The target is the NADP-dependent 3-hydroxy acid dehydrogenase YdfG from Pseudomonadota.

Target sequence: MKTAFISGATSGIGLAFAKQLSAQGYSLILHGRNEAVLATLKEDLPNVVLTLQADLSHPEELRGLIQQLCDYPANIDVAINNAGFGLYGEHLSLNDADIEAMLHLNVTAMTNLTQYFAGRMVRQESGHILNVASTAAYQPQPFLAAYAASKAYVASFSEALAMELKPKNVQVTCLSPGRTDTRFFNFEGSEDKASEAGVFSKKFRASPDGVAALALKALFAGKVREIPFLGNKIYVFLNRILPRNKVLNMYYQAMRNA

Starting minibinder sequence: SKNKEKFNKFLDIIFDMMKEYGDFDDDADLEEMKEELMEIGDKYLEKDDDPTEAFLDFVGYFFKPDGGDPKDVKKEVKELMKKRGLI

Predicted starting complex, target first:
């Protein structure tokens, strides 16, 4: 029986991962902050063998979660580091404690969990690690400065580690979800005109189920990097080749007026 | 049509650049990906008889979810196309 760990499993893409891996017959170790939702998932999904409640933005709770993982007696075949959050706004208007919590969760906790799982999986001589970044990882974004930087860390760290661990039969995949998918374009005919969309247009949000399906396909294929949906791939590519100062000014103007 | 063929040629150039940058797997089905994009591209061709302008509007659309201004994206992509001799 194969076992999968999922952080941030109680909502969004994390929940989609949990449901899809459960359908594939995995035993599940589910992490989340909400004890009641974790209890519901344990009742609703087959093969939830462990629930781990923790706020991974706190170093002590991260350490305690890793201790509980050390006590788990079977192999862990898949680890999905999905937990994270973002902070939007003028950087000088953001609360210092919130910035520290976000960086601890998105960067430090992800790094420490990846270190733990990689070490375990090298001893197992097999394993798959998926780290969730963002399309925001690929360019600086005014009003998302710390968040985008934290996701750039995840992407760079994951791709480098993937190369180090491949000879040891441990696969690392960096998933960079965006807000667009190809299914959204079925509605675009009425939305070609000037948009009143704010910081993040709700009409361009990718479905969690679709993202998770593409992510798991990439993970089990051993891909180092996956940007779900072709539109997001084109978006990331264009940000890379367009003049950096023009891209920066474009995001500043758009997000300032949000 | 000739407009659709020109639009497709622009897409092929983008795909070739993305492949050169390593953005596609070796076994990627680029024709299938292009067909998927043309479902959307055809709608832009219906709105504008100029396939270059239709393509620029199409490309600018990918920046809307992050709040990017399509006019700025169109301008910069058009300049890139000119530098490469495409227009």
């Amino acid at each position: 029986m194969k076992t999968a760990f999922i952080s941030g499993a109680t909502s969004g893409i994390g929940l989609a991962f949990a449901k899809q891996l459960s359908a594939q017959g995995y035993s599940l170790i589910l992490h989340g902050r909400n004890e009641a939702v974790l209890a519901t998932l344990k009742e609703d999904l087959p093969n939830v063998v462990l629930t781990l409640q923790a706020d991974l933005s706190h170093p002590e709770e991260l350490r305690g979660l890793i201790q509980q993982l050390c006590d788990y007696p079977a192999n862990i075949d898949v680890a999905i580091n999905n937990a994270g959050f973002g902070l939007y706004g003028e950087h000088l208007s953001l609360n210092d404690a919130d910035i520290e919590a976000m960086l601890h969760l998105n960067v430090t906790a992800m790094t420490n969990l990846t270190q733990y799982f990689a070490g375990r999986m090298v001893r197992q001589e097999s394993g798959h690690i998926l780290n969730v970044a963002s399309t925001a990882a690929y360019q600086p974004q005014p009003f998302l400065a710390a968040y985008a930087a934290s996701k750039a860390y995840v992407a760079s760290f994951s791709e480098a580690l993937a190369m180090e661990l491949k000879p040891k039969n441990v696969q690392v995949t960096c998933l960079s979800p965006g807000r667009t998918d190809t299914r959204f374009f079925n509605f675009e005919g009425s939305e070609d005109k000037a948009s009143e969309a704010g910081v993040f247009s709700k009409k361009f949000r990718a479905s969690p189920d679709g993202v998770a399906a593409l992510a798991l396909k990439a993970l089990f294929a051993g891909k180092v990097r996956e940007i779900p949906f072709l539109g997001n791939k084109i978006y990331v590519f264009l940000n890379r080749i367009l003049p950096r100062n023009k891209v920066l000014n474009m995001y500043y103007q758009a997000m300032r007026n949000a | 049509s000739k407009n659709k063929e020109k639009f497709n040629k622009f897409l092929d150039i983008i795909f070739d650049m993305m492949k050169e940058y390593g953005d596609f797997d070796d076994d990627a089905d680029l024709e299938e990906m292009k067909e998927e994009l043309m479902e959307i591209g055809d709608k832009y061709l219906e709105k504008d008889d100029d396939p270059t302008e239709a393509f620029l509007d199409f490309v600018g659309y990918f920046f809307k979810p992050d709040g990017g201004d399509p006019k700025d994206v169109k301008k910069e992509v058009k300049e890139l196309m000119k530098k490469r001799g495409l227009i």

None of these binders has been made or assayed; all structures and binding effects are predictions.

## Design 1: F15I and E36N

Binder Phe15, in helix 1, rests on target Leu230, while Glu36 in helix 2 has no steady partner. With both mutated, predicted binding is about the same, and the start remains the running best. Ile15 only grazes Leu230, Asn36 meets target Phe204, and the pose shifts, so gains and losses may cancel.

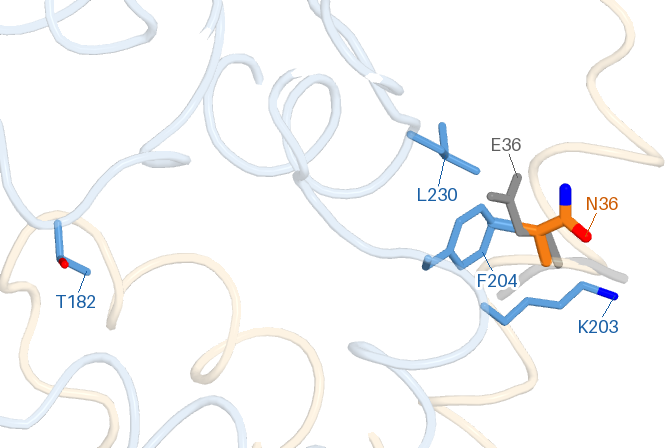
E36N near target Lys203 and Phe204, with the old side chain gray, the new one orange and target residues blue. Each close-up shows one of several predicted models, with close polar atoms joined by dashes; the text counts only contacts that most of the models share.

## Design 2: K43N

Lys43, in binder helix 2, makes no lasting contact with the target. Asparagine leaves predicted binding essentially unchanged and is not kept. It only brushes target Ala194 and Ala197, suggesting a peripheral position.

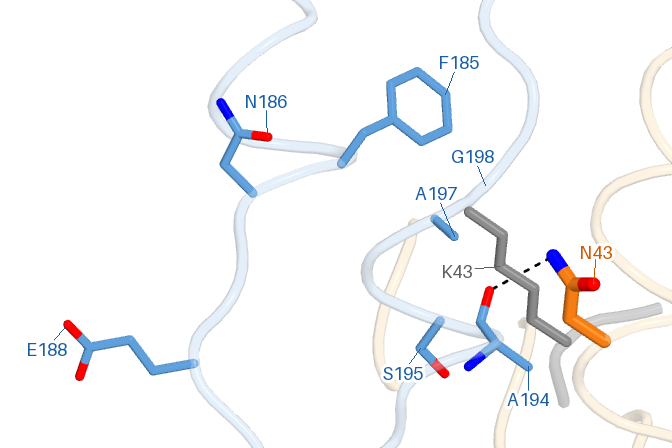
K43N beside target Ala194 and Ala197.

## Design 3: G68V

Gly68, in the loop after binder helix 3, lies just within reach of target Met250 and Ala254. The valine variant is predicted to bind more tightly and becomes the running best. In a shifted pose, Val68 nestles against target Met250 and Tyr251, probably covering nonpolar surface that glycine, with no side chain, leaves open.

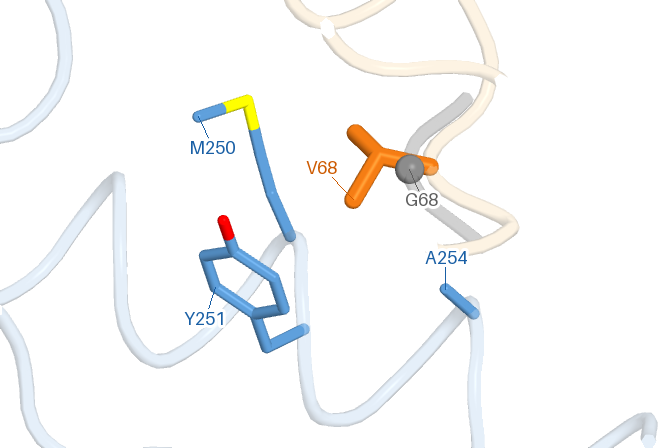
G68V with target Met250, Tyr251 and Ala254.

## Design 4: D25W and Y44V

The binder's loop residue Asp25 forms a salt bridge with target Lys223, and Tyr44 in helix 2 touches target Val199. This pair is predicted to bind more weakly and is dropped. Val44 still meets Val199, while Trp25 lies against target Ile227, Lys233 and Phe237 in an altered pose. The Lys223 bridge disappears, as does one from binder Asp23 to target Arg240, and the new packing may not repay those losses.

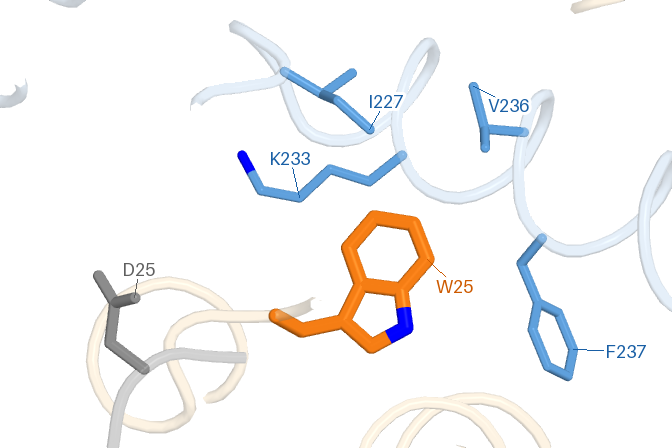
D25W near target Ile227, Lys233 and Phe237, with the old binder laid onto the new pose.

## Design 5: Y44F and E76A

Binder Tyr44 contacts target Val199, and Glu76 in helix 4 pairs with the charge of target Lys246. Weaker binding is predicted, so neither mutation stays. The pose moves, Phe44 has no steady partner, and Ala76 touches Lys246 without a salt bridge. Losing that bridge is a plausible cause, though the two effects cannot be separated.

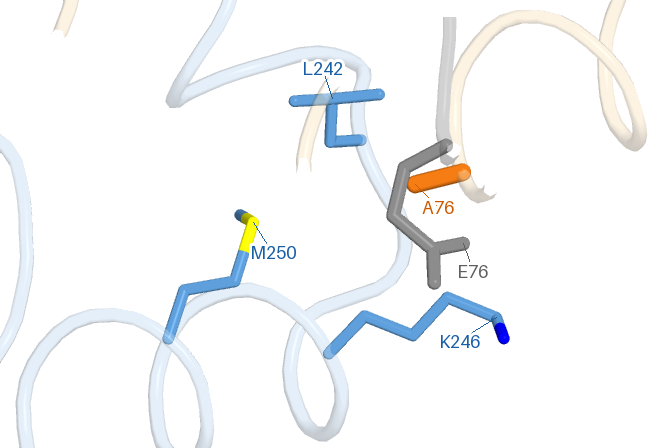
E76A with target Leu242, Lys246 and Met250.

## Design 6: E39K

Glu39, in binder helix 2, makes a salt bridge to target Lys203. With this charge reversed, the design is predicted to bind more weakly and is set aside. Lys39 finds no stable contact, perhaps because Lys203 repels it. The binder also shifts and loses its bridge from Asp25 to target Lys223.

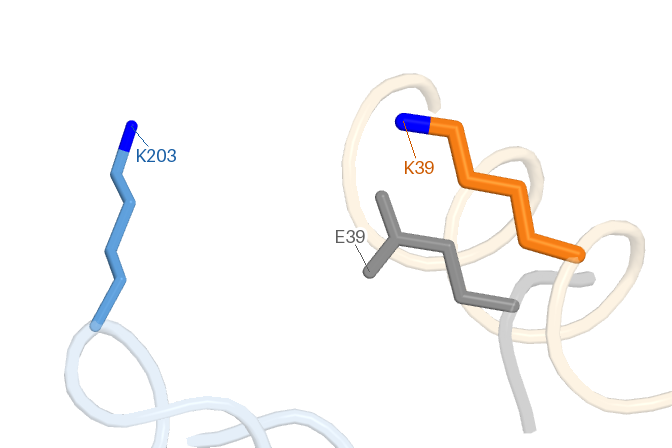
E39K and target Lys203.

## Design 7: M17V and G67V

Binder Met17, in helix 1, spans target Phe237 and Ile241, while loop residue Gly67 skims target Ala254. Predicted binding hardly moves, and the running best stands. Val17 keeps only Phe237, and Val67 reaches target Phe185 and Met255, possibly offsetting that loss.

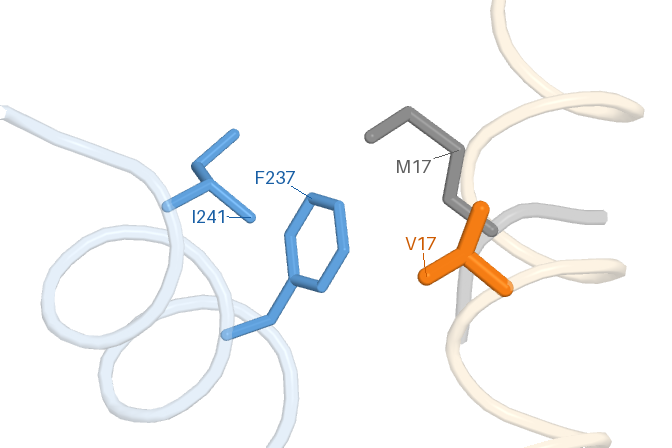
M17V with target Phe237 and Ile241.

## Design 8: I40F and K64Q

Binder Ile40, in helix 2, sits against target Phe200, Ser201 and Phe204; Lys64 in helix 3 scarcely reaches target Lys193. The variant is predicted to bind more weakly and is not carried forward. Phe40 keeps both aromatic partners but loses Ser201, and Gln64 grazes target Arg179 and Phe187. The ring may fit less well than isoleucine, but either mutation could be responsible.

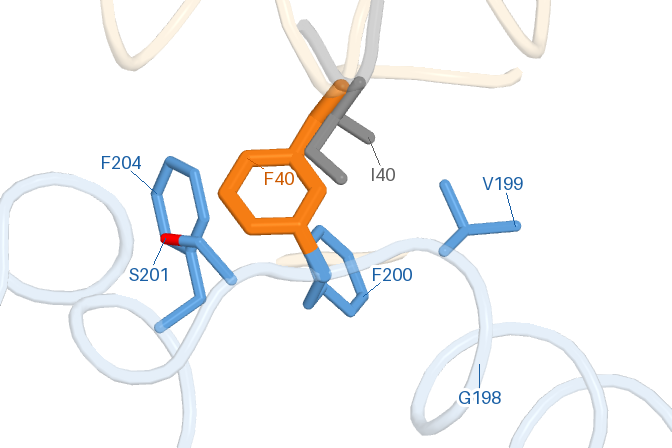
I40F beside target Phe200, Ser201 and Phe204.

## Design 9: M17F and M33L

Binder Met17 lies across target Phe237 and Ile241, and Met33 in helix 2 lightly touches target Leu230. With both replaced, the design is predicted to bind far more weakly and is discarded. It cannot be placed reliably on the target, so no contacts explain the result. One or both sites may need to avoid a rigid ring or a branch where flexible methionine fits.

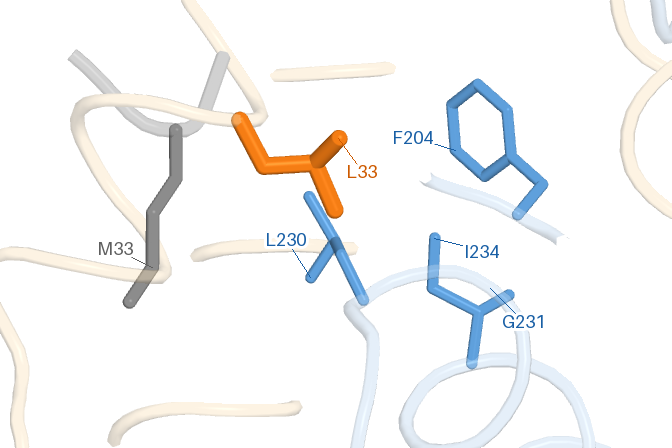
M33L near target Leu230 and Ile234, with the variant laid onto the earlier design's pose.

## Design 10: F24L and P65D

The binder's loop residue Phe24 only brushes target Leu230. Pro65, in helix 3, rests on target Arg179 and forms a backbone hydrogen bond with it. Together the mutations give tighter predicted binding, and both join G68V in the running best. Leu24 settles against target Lys233, while nearby binder Tyr21 gains target Ile241 and the Gly22 backbone hydrogen-bonds to target Arg225. Asp65 has only marginal contacts, including target Arg179, Arg183 and Arg205. A better-seated loop, an acid near those arginines, or both could account for the gain.

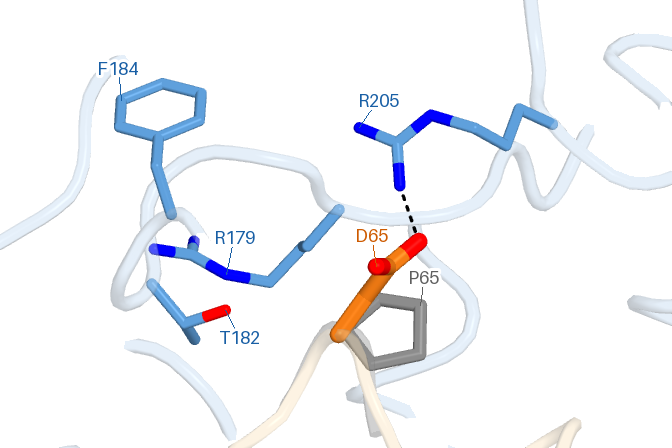
P65D with target Arg179, Thr182 and Arg205.

## Design 11: D72A

Asp72, in binder helix 4, leans on target Met250. Alanine is predicted to bind about as tightly and is not adopted. It keeps the Met250 contact, which suggests that the carboxylate contributes little.

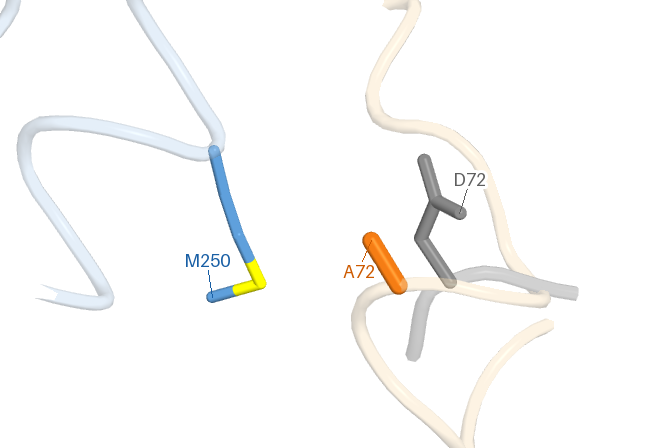
D72A next to target Met250.

## Design 12: I14L and D66Y

Binder Ile14, in helix 1, contacts target Phe237. Asp66, in helix 3, touches target Tyr235 and Tyr251 and hydrogen-bonds to the former. This design is predicted to bind more tightly and takes over as the running best. Leu14 adds target Ile234 to its Phe237 contact. Tyr66 lies against target Thr135 and Tyr235 and hydrogen-bonds to Thr135 and Asn232. Broader nonpolar contact and tyrosine's longer polar reach may both help, but neither is tried alone.

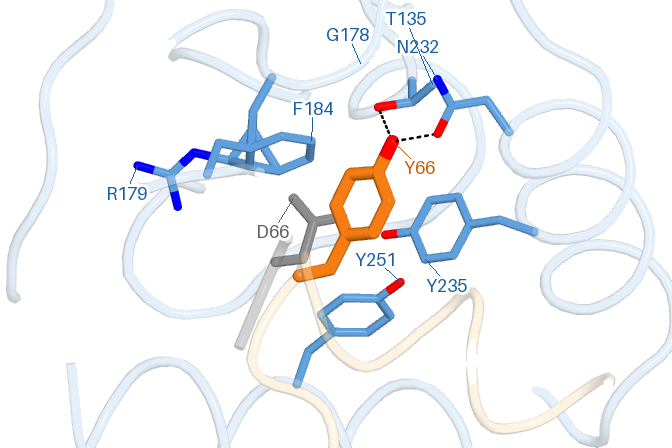
D66Y among target Thr135, Asn232, Tyr235 and Tyr251.

## Design 13: Y61E and D65P

In binder helix 3, Tyr61 rests on target Ala197, and Asp65 sits at the fringe of target Arg179 and Arg205. The prediction shows no real change in binding, so the running best holds. Glu61 just reaches target Phe200, while the restored Pro65 contacts both Ala197 and Phe200, perhaps replacing the packing that tyrosine supplies.

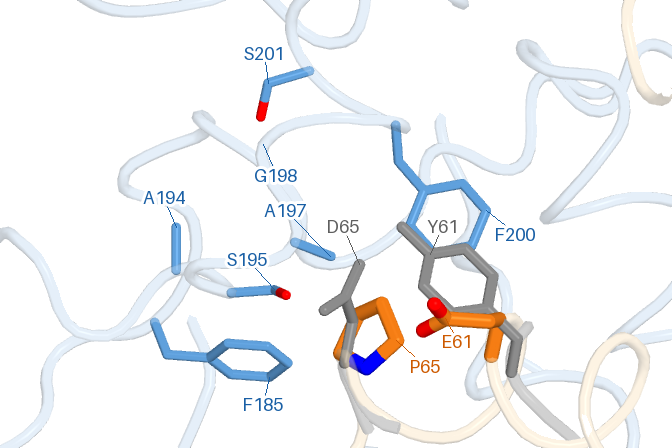
Y61E and D65P near target Ala197 and Phe200.

## Design 14: G22E

The backbone of Gly22, in the binder's first loop, hydrogen-bonds to target Arg225. With glutamate here, the design is predicted to bind more weakly, and glycine stays. Despite its complementary charge, Glu22 makes only glancing contact with Arg225, and the hydrogen bond is gone. That bond may require a backbone shape that glycine adopts more easily.

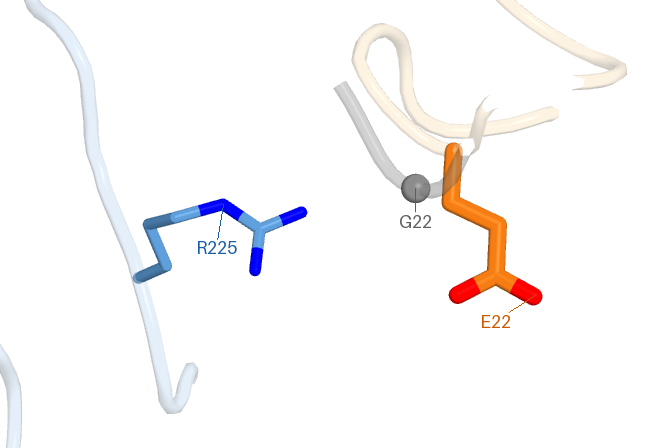
G22E and target Arg225.

## Design 15: V59M

Val59, in binder helix 3, makes faint contact with target Leu238. Methionine brings no clear change in predicted binding and is not retained. It meets Leu238 more fully, but binder Tyr21 loses target Ile241, which may cancel any benefit.

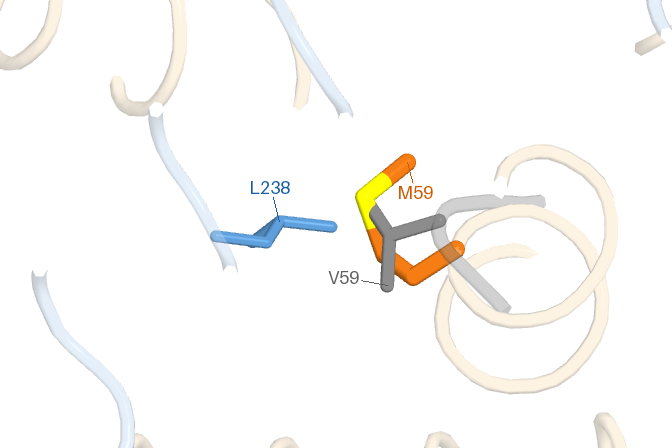
V59M beside target Leu238.

## What the target wants

The overall best is design 12, which carries I14L, F24L, P65D, D66Y and G68V. Its modelled interface is confident, and it is predicted to bind far more tightly than the start.

Final sequence: SKNKEKFNKFLDILFDMMKEYGDLDDDADLEEMKEELMEIGDKYLEKDDDPTEAFLDFVGYFFKDYGVDPKDVKKEVKELMKKRGLI

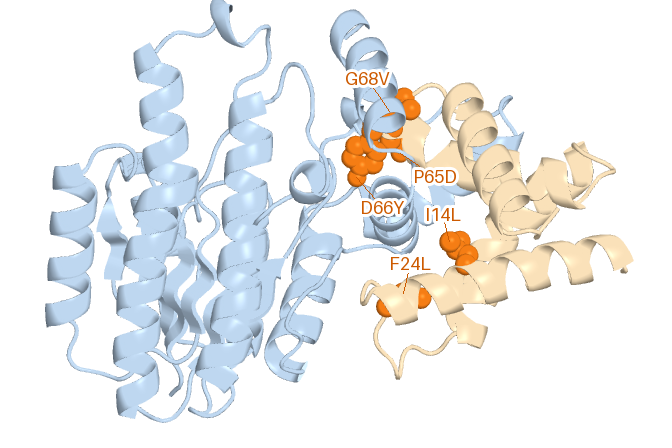
The final complex, with the target pale blue, the binder pale orange and side chains that differ from the start as orange spheres.

The predictions favor nonpolar side chains along the target's helical surface from Leu230 to Ile241. Binder Leu14, Met17, Met18 and Tyr21 gather around target Phe237, while binder Met33, Leu37, Phe62, Phe63 and Leu80 cover the rest of that stretch. Valine at binder position 68, against target Met250 and Tyr251, is the one gain traced to a single mutation. Tyrosine at 66, offering a ring and hydrogen bonds, is favored together with Leu14, as is Leu24 together with Asp65.

Around this core, the predictions favor keeping acids that face basic target residues: binder Asp23 with Arg240, Asp25 with Lys223 and Glu76 with Lys246, although none is isolated by a single mutation. Binder position 22 does better as glycine than glutamate, and 39 as glutamate than lysine, whereas 43, 59 and 72 tolerate the mutations tried.

The predictions argue against breaking those salt bridges or the Gly22 backbone hydrogen bond. They also suggest caution with large aromatic residues at binder positions 17, 25 and 40, each of which appears only alongside a second mutation in a design predicted to bind more weakly.